Designing a minibinder against an Asgard thioredoxin family protein

A protein surface that mixes exposed hydrophobic side chains with charged ones poses a double problem. A binder has to cover the nonpolar groups while leaving each nearby charge either a partner or access to water. The site considered here, on a thioredoxin family protein from the Asgard group, is such a surface, and the binder is a helical protein of 79 residues. All structures and effects described here are predictions from a structural model, plausible but untested by experiment.

The target sequence is MVEKKLIQVVGKGCKKCEKQYEIAVKAVEESGKTDEYSVEHFTDITKFADLDVMLTPALRIDGKVVAEGRIIGVEKVKDLL

The starting binder is PKHEVKRLARKASKRVLKKVFRKLQKMAMPNEDVEDNVDLFEDILNKDAEAGHKVMIKYAEKNGLMDDLLRLLKEDMNQ

This is the structural model for those sequences.
Amino acid sequence: MVEKKLIQVVGKGCKKCEKQYEIAVKAVEESGKTDEYSVEHFTDITKFADLDVMLTPALRIDGKVVAEGRIIGVEKVKDLL
Amino acid sequence: PKHEVKRLARKASKRVLKKVFRKLQKMAMPNEDVEDNVDLFEDILNKDAEAGHKVMIKYAEKNGLMDDLLRLLKEDMNQ
Repeated sequence: MVEKKLIQVVGKGCKKCEKQYEIAVKAVEESGKTDEYSVEHFTDITKFADLDVMLTPALRIDGKVVAEGRIIGVEKVKDLL
Repeated sequence: PKHEVKRLARKASKRVLKKVFRKLQKMAMPNEDVEDNVDLFEDILNKDAEAGHKVMIKYAEKNGLMDDLLRLLKEDMNQ
């Protein structure tokens, strides 16, 4: 595969953001989709509204906000992949 | 009301905007502690006031609170 879909953990680098990132990485690995998705932090708080994020931590998958203001667990993330 | 909200937000002090955003948060989430959200909003305002205005307006739009936002800006700017 030449391109991967992007998962963004949006937040200013707090502990909740770190936890959501770890959960997203684990969900991709357990789904066997490490060739399909990449996971990154997005921490530029001045751009959050442009990403349609108003509450953090937020999770974006392939350009769509799937959760904000709460951490979602591994099984819930796997359901969204 | 979006155009007038933007105009008023640019006139309002950061203190007023923070107070208004806290009120919007409590209206949308009355049983939640909203201070982490308010602190983030203040951090955004301090870095880029227009980005902060955008967050506040989008939040109000998403929660159906645009008329409330307009009213609160008018009230709290007059003290």

The binder's third and fourth helices lie against the target's nonpolar Ile45, Phe48, Ala49, Met54 and Leu55, and reach its charged Lys12, Asp50 and Glu68. Each round mutates the baseline, meaning the best design so far, and is judged against it.

Round 1 puts valine in place of Lys54 and arginine in place of Lys62, both on the binder's fourth helix. Lys54 touches target Ala49 and forms a salt bridge with Asp50, while Lys62 lies against target Met54 and pairs with Glu68. Predicted binding is far weaker, and the baseline stands. The binder can no longer be placed reliably on the target. Losing the charge that faces Asp50 is a plausible cause, but this round cannot separate the two mutations.

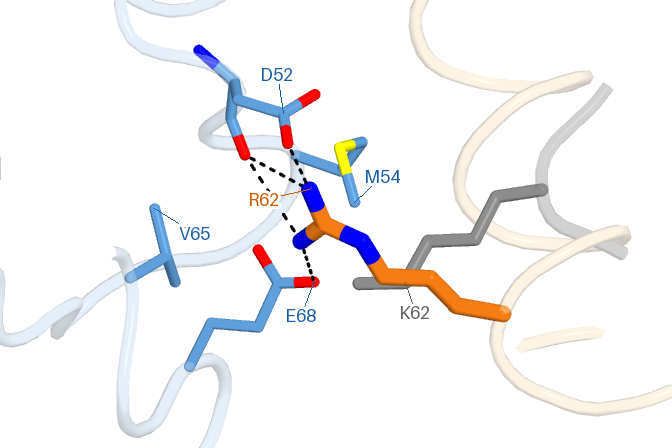
Arginine in place of binder Lys62 near target Asp52, Met54 and Glu68, with the old side chain gray, the new one orange and target residues blue. Only one of the repeated predictions is pictured each time, with dashes for its possible hydrogen bonds; the discussion ignores those that don't recur across predictions.

Round 2 tries threonine in place of Gln25, on the second helix, and methionine in place of Leu40, on the third. Gln25 grazes target Leu55, and Leu40 rests against target Ile45, Phe48 and Thr56. The pair is predicted to be neutral and is not kept. Thr25 makes no lasting contact, Met40 trades target Thr56 for Lys12, and binder Met29 now meets Leu55. One hydrophobic side chain seems able to stand in for another at position 40.

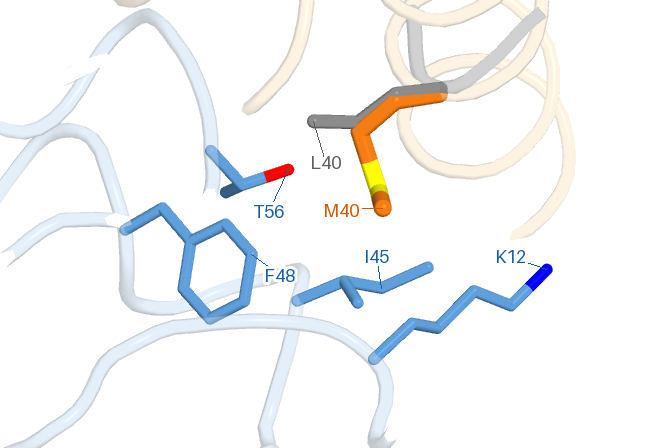
Methionine in place of binder Leu40, with target Lys12, Ile45, Phe48 and Thr56.

Round 3 puts glutamate in place of Asp76, a residue of the binder's fifth helix with no regular target contact. Predicted binding is essentially unchanged, so aspartate stays. Glu76 also keeps clear of the target, and preserving a charge outside the interface probably alters little.

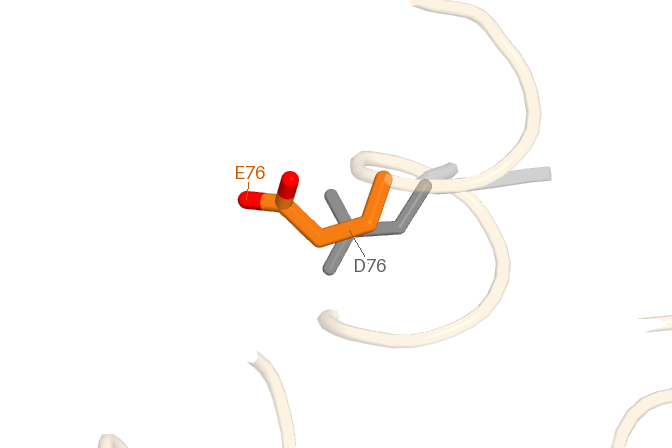
Glutamate in place of binder Asp76, with no target residue near enough to show.

In round 4 the binder receives phenylalanine in place of Tyr59 and arginine in place of Lys62. Tyr59, on the fourth helix, covers target Met54 and Leu55, and Lys62 meets Met54 and Glu68. The combination is predicted to be neutral, and neither mutation is adopted. Both new residues keep those contacts, Arg62 adds a hydrogen bond to the backbone of target Asp52, and binder Met29 reaches Leu55. Since arginine is tolerated here, Val54 becomes the likelier cause of the loss in round 1.

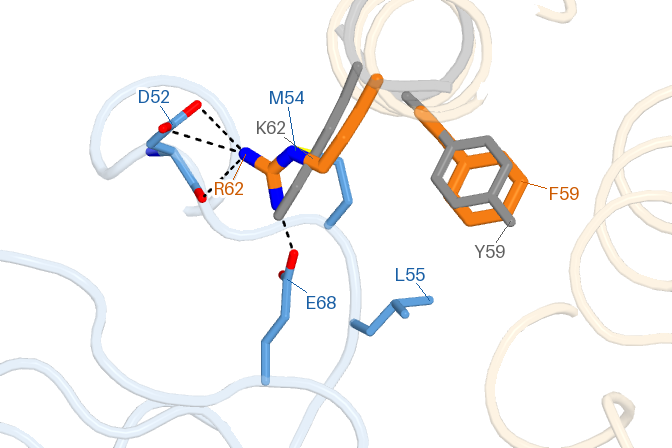
Phenylalanine and arginine in place of binder Tyr59 and Lys62, with target Asp52, Met54, Leu55 and Glu68.

Round 5 places lysine on the third helix in place of Asp43, which forms a salt bridge with target Lys12. The mutation is predicted to be strongly deleterious and is discarded. No dependable bound arrangement emerges. The likely reason is electrostatic, since an attractive pair of opposite charges becomes two positive charges facing each other.

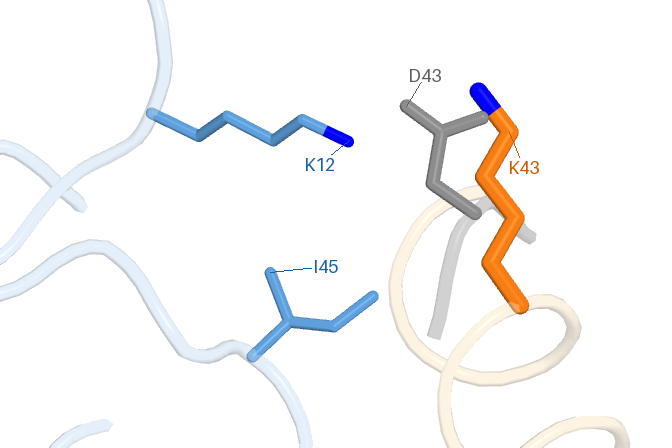
Lysine in place of binder Asp43, with target Lys12 and Ile45.

Round 6 tries alanine in place of Leu69, which sits on the fifth helix and has no lasting contact with the target. Predicted binding is stronger, and Ala69 enters the baseline. The alanine does not engage the target either, so the contacts leave the gain unexplained. A smaller side chain might change how the binder's helices settle together.

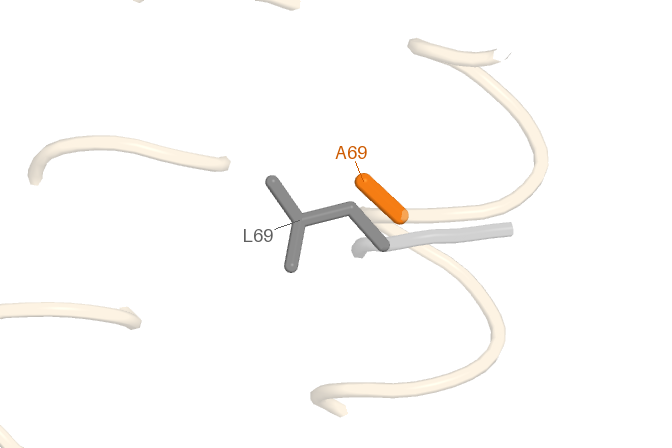
Alanine in place of binder Leu69, with no target residue close enough to draw.

Round 7 puts histidine in place of Asn37 and methionine in place of Leu40, both on the third helix. Asn37 touches target Leu55, and Leu40 touches target Ile45, Phe48 and Thr56. Together they are predicted to be beneficial, and both are carried forward. His37 stays on Leu55, while Met40 lies against Lys12, Ile45 and Phe48. The histidine ring may offer leucine a broader face than an amide does, but neither mutation is tested alone, so the credit belongs to the pair.

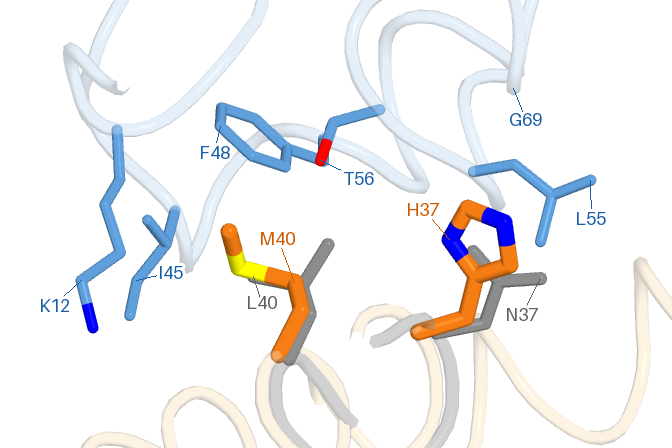
Histidine and methionine in place of binder Asn37 and Leu40, with target Lys12, Ile45, Phe48, Leu55 and Thr56.

Round 8 brings arginine in place of His3, on the first helix, and isoleucine in place of Met56, on the fourth. Neither original residue has a regular partner on the target. Predicted binding is weaker, and both mutations are dropped. The new residues also lack partners, but binder Val55 loses its contact with target Ala49. A β-branched neighbor could shift the fourth helix, although an effect of Arg3 cannot be excluded.

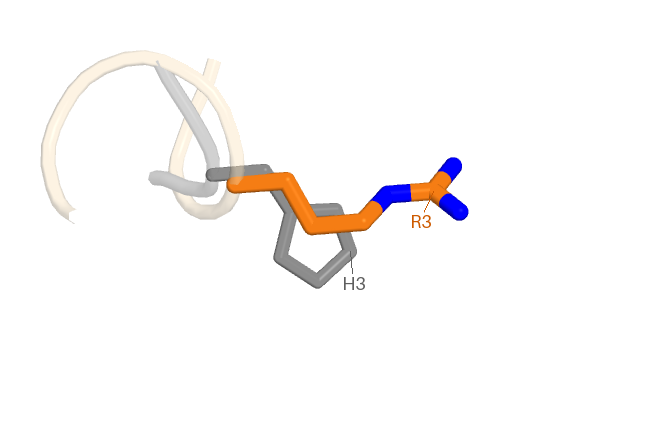
Arginine in place of binder His3, with no target residue close enough to appear.

Round 9 puts glutamate in place of Asp43, the partner of target Lys12, and glycine in place of Lys47, which lies across target Ile45 and Thr46 from the third helix. Predicted binding is much weaker, leaving the baseline as it is. Glu43 keeps the salt bridge and touches Ile45, but Gly47 only brushes Thr46, and binder Met40 loses Lys12. Glycine is the natural suspect, because it removes lysine's long nonpolar stem and tends to loosen helices.

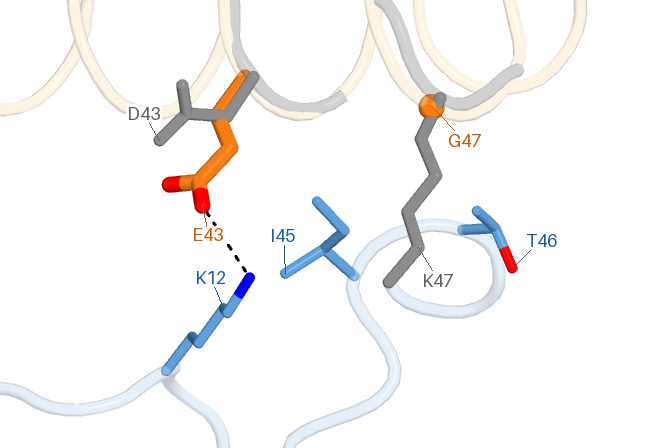
Glutamate and glycine in place of binder Asp43 and Lys47, with target Lys12, Ile45 and Thr46.

Round 10 tests only phenylalanine in place of Tyr59, whose side chain covers target Met54 and Leu55. This is predicted to be neutral, and tyrosine is retained. Phe59 holds on to Met54 but not Leu55. The tyrosine hydroxyl therefore appears dispensable, in agreement with round 4.

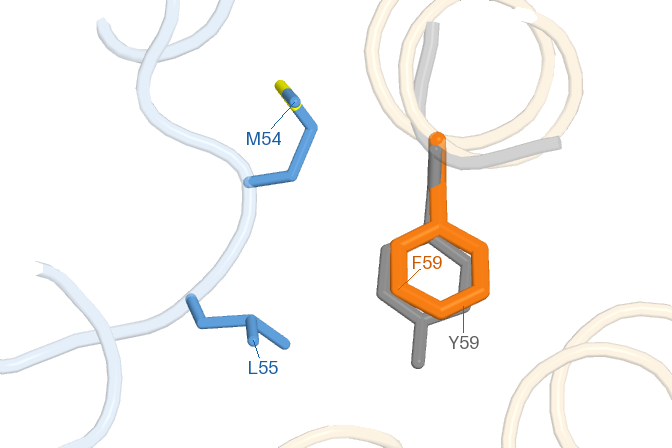
Phenylalanine in place of binder Tyr59, with target Met54 and Leu55.

Round 11 gives the binder tyrosine in place of Lys54 and leucine in place of Tyr59. The lysine pairs with target Asp50, and Tyr59 rests on target Met54 and Leu55. The two are predicted to be highly deleterious and are rejected. The modelled complex is too uncertain for contacts to be read. As in round 1, a large loss accompanies removal of the charge at binder position 54, though losing the ring at 59 may also matter.

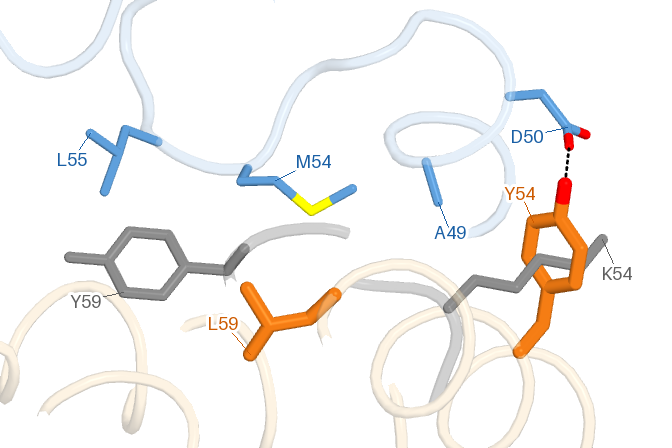
Tyrosine and leucine in place of binder Lys54 and Tyr59, with target Ala49, Asp50, Met54 and Leu55.

Round 12 tries leucine in place of Ile44, on the third helix, and proline in place of Lys58, on the fourth. Ile44 touches target Ile45. Lys58 lies along target Ala49 and Met54, donates a hydrogen bond to the Ala49 backbone and, in this baseline, pairs with Asp52. Predicted binding is far weaker, and neither mutation survives. The binder finds no well-defined position. Proline cannot reproduce lysine's polar interactions and usually distorts a helix, so it is the more probable cause, although it is not isolated.

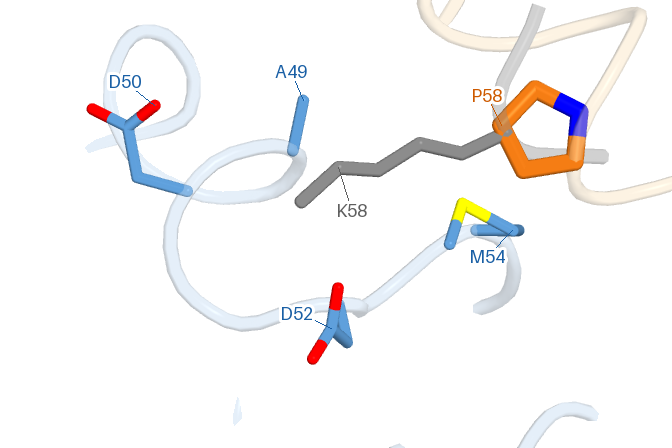
Proline in place of binder Lys58, with target Ala49, Asp50, Asp52 and Met54.

Round 13 puts isoleucine in place of Val5 and leucine in place of Gln25. Val5, on the first helix, has no regular target contact, and Gln25 grazes target Leu55. Predicted binding is stronger, and both mutations join the baseline. Ile5 remains off the interface and Leu25 still only grazes Leu55, so the contacts do not account for the gain. Better packing within the binder is one possibility.

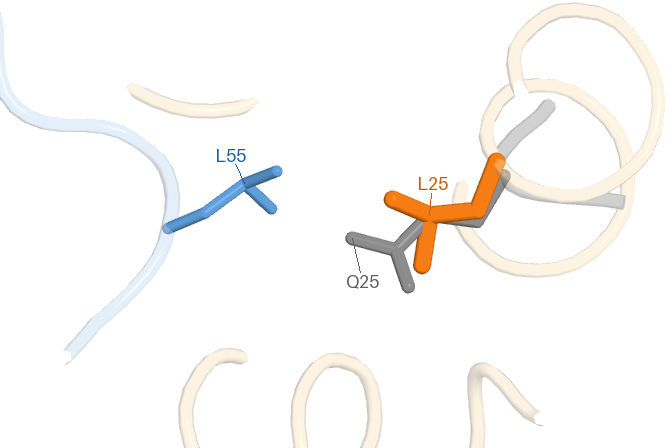
Leucine in place of binder Gln25, with target Leu55.

Round 14 introduces serine in place of both Ile44 and Lys58. The former touches target Ile45, and the latter engages target Ala49, Asp52 and Met54. The pair is predicted to be strongly deleterious and is set aside. Ser44 still touches Ile45, but Ser58 retains only Met54, and binder Met40 shifts from target Lys12 to Thr56. Serine is probably too short to supply lysine's polar contacts, and it may also bury Ile45 less well than isoleucine does.

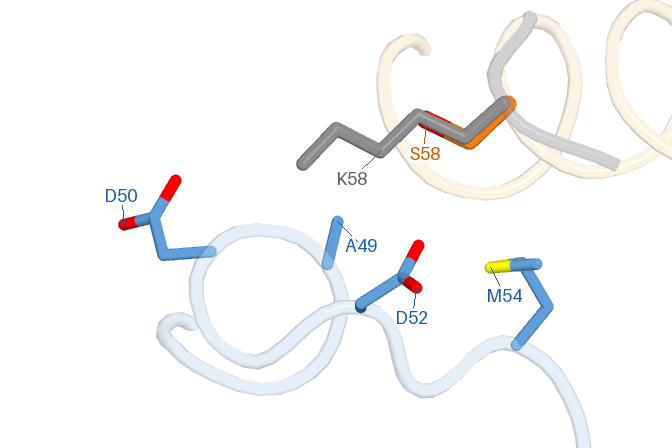
Serine in place of binder Lys58, with target Ala49, Asp50, Asp52 and Met54.

Round 15 puts isoleucine in place of Leu25, which skims target Leu55, and histidine in place of Lys58, the partner of target Ala49, Asp52 and Met54. Predicted binding is weaker, and the baseline holds. Ile25 skims Leu55 as before. His58 keeps the packing against Ala49 and Met54 but lacks the hydrogen bond and salt bridge. This suggests that packing alone cannot replace the lysine, though Ile25 may share the blame.

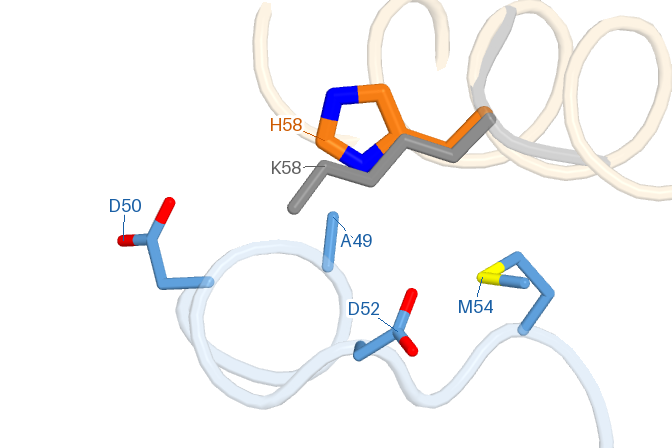
Histidine in place of binder Lys58, with target Ala49, Asp50, Asp52 and Met54.

Round 16 tests only glutamate in place of Asp43, which pairs with target Lys12. The mutation is predicted to be neutral, and aspartate stays. Glu43 keeps the salt bridge and also lies against Lys12, while binder Met40 loses target Phe48. Set beside round 5, this implies that charge matters more than length here. It also points to Gly47 as the main liability in round 9.

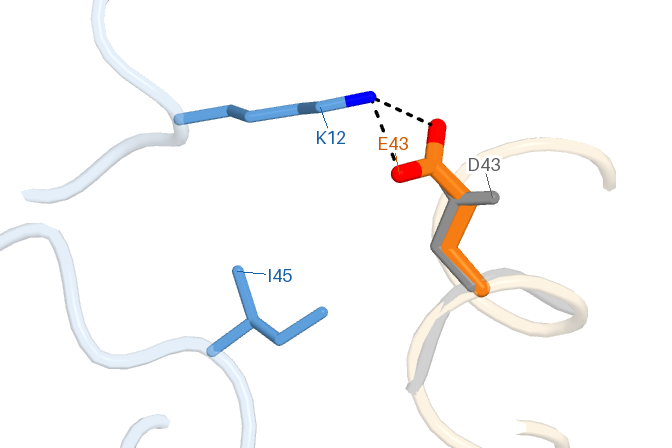
Glutamate in place of binder Asp43, with target Lys12 and Ile45.

The best design is the baseline reached in round 13, carrying Ile5, Leu25, His37, Met40 and Ala69. Its predicted binding is far stronger than that of the starting binder, and its interface is modelled with confidence.

Its sequence is PKHEIKRLARKASKRVLKKVFRKLLKMAMPNEDVEDHVDMFEDILNKDAEAGHKVMIKYAEKNGLMDDALRLLKEDMNQ

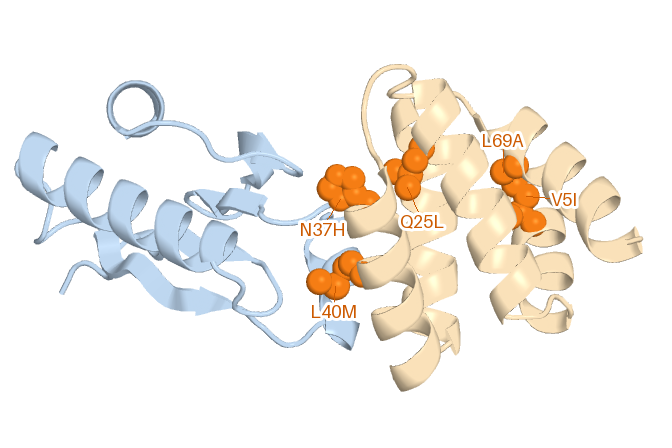
The whole final complex, with the target pale blue, the binder pale orange and side chains that differ from the start as orange spheres.

The predictions favor a binder that covers both hydrophobic parts of this site. Binder Met40, Ile44 and Lys47 gather around target Ile45, with Met40 also reaching Phe48. Binder Val55, Lys58, Tyr59 and Lys62 surround target Met54, while Met29, His37 and Tyr59 cover target Leu55. Histidine at 37 and methionine at 40 are favored as a pair, and either tyrosine or phenylalanine serves at 59. Away from the main contacts, Ala69 and the combination of Ile5 with Leu25 are preferred for reasons that remain unclear.

Around that packing, the predictions favor matched charges: an acid at binder position 43 for target Lys12, lysine at 54 for Asp50, lysine at 58 for Asp52 and the Ala49 backbone, and lysine or arginine at 62 for Glu68. The clearest thing to avoid is a positive charge at 43. Paired mutations also argue against removing the lysines at 54 and 58, and against putting glycine, proline or serine where long side chains on the contacting helices meet the target.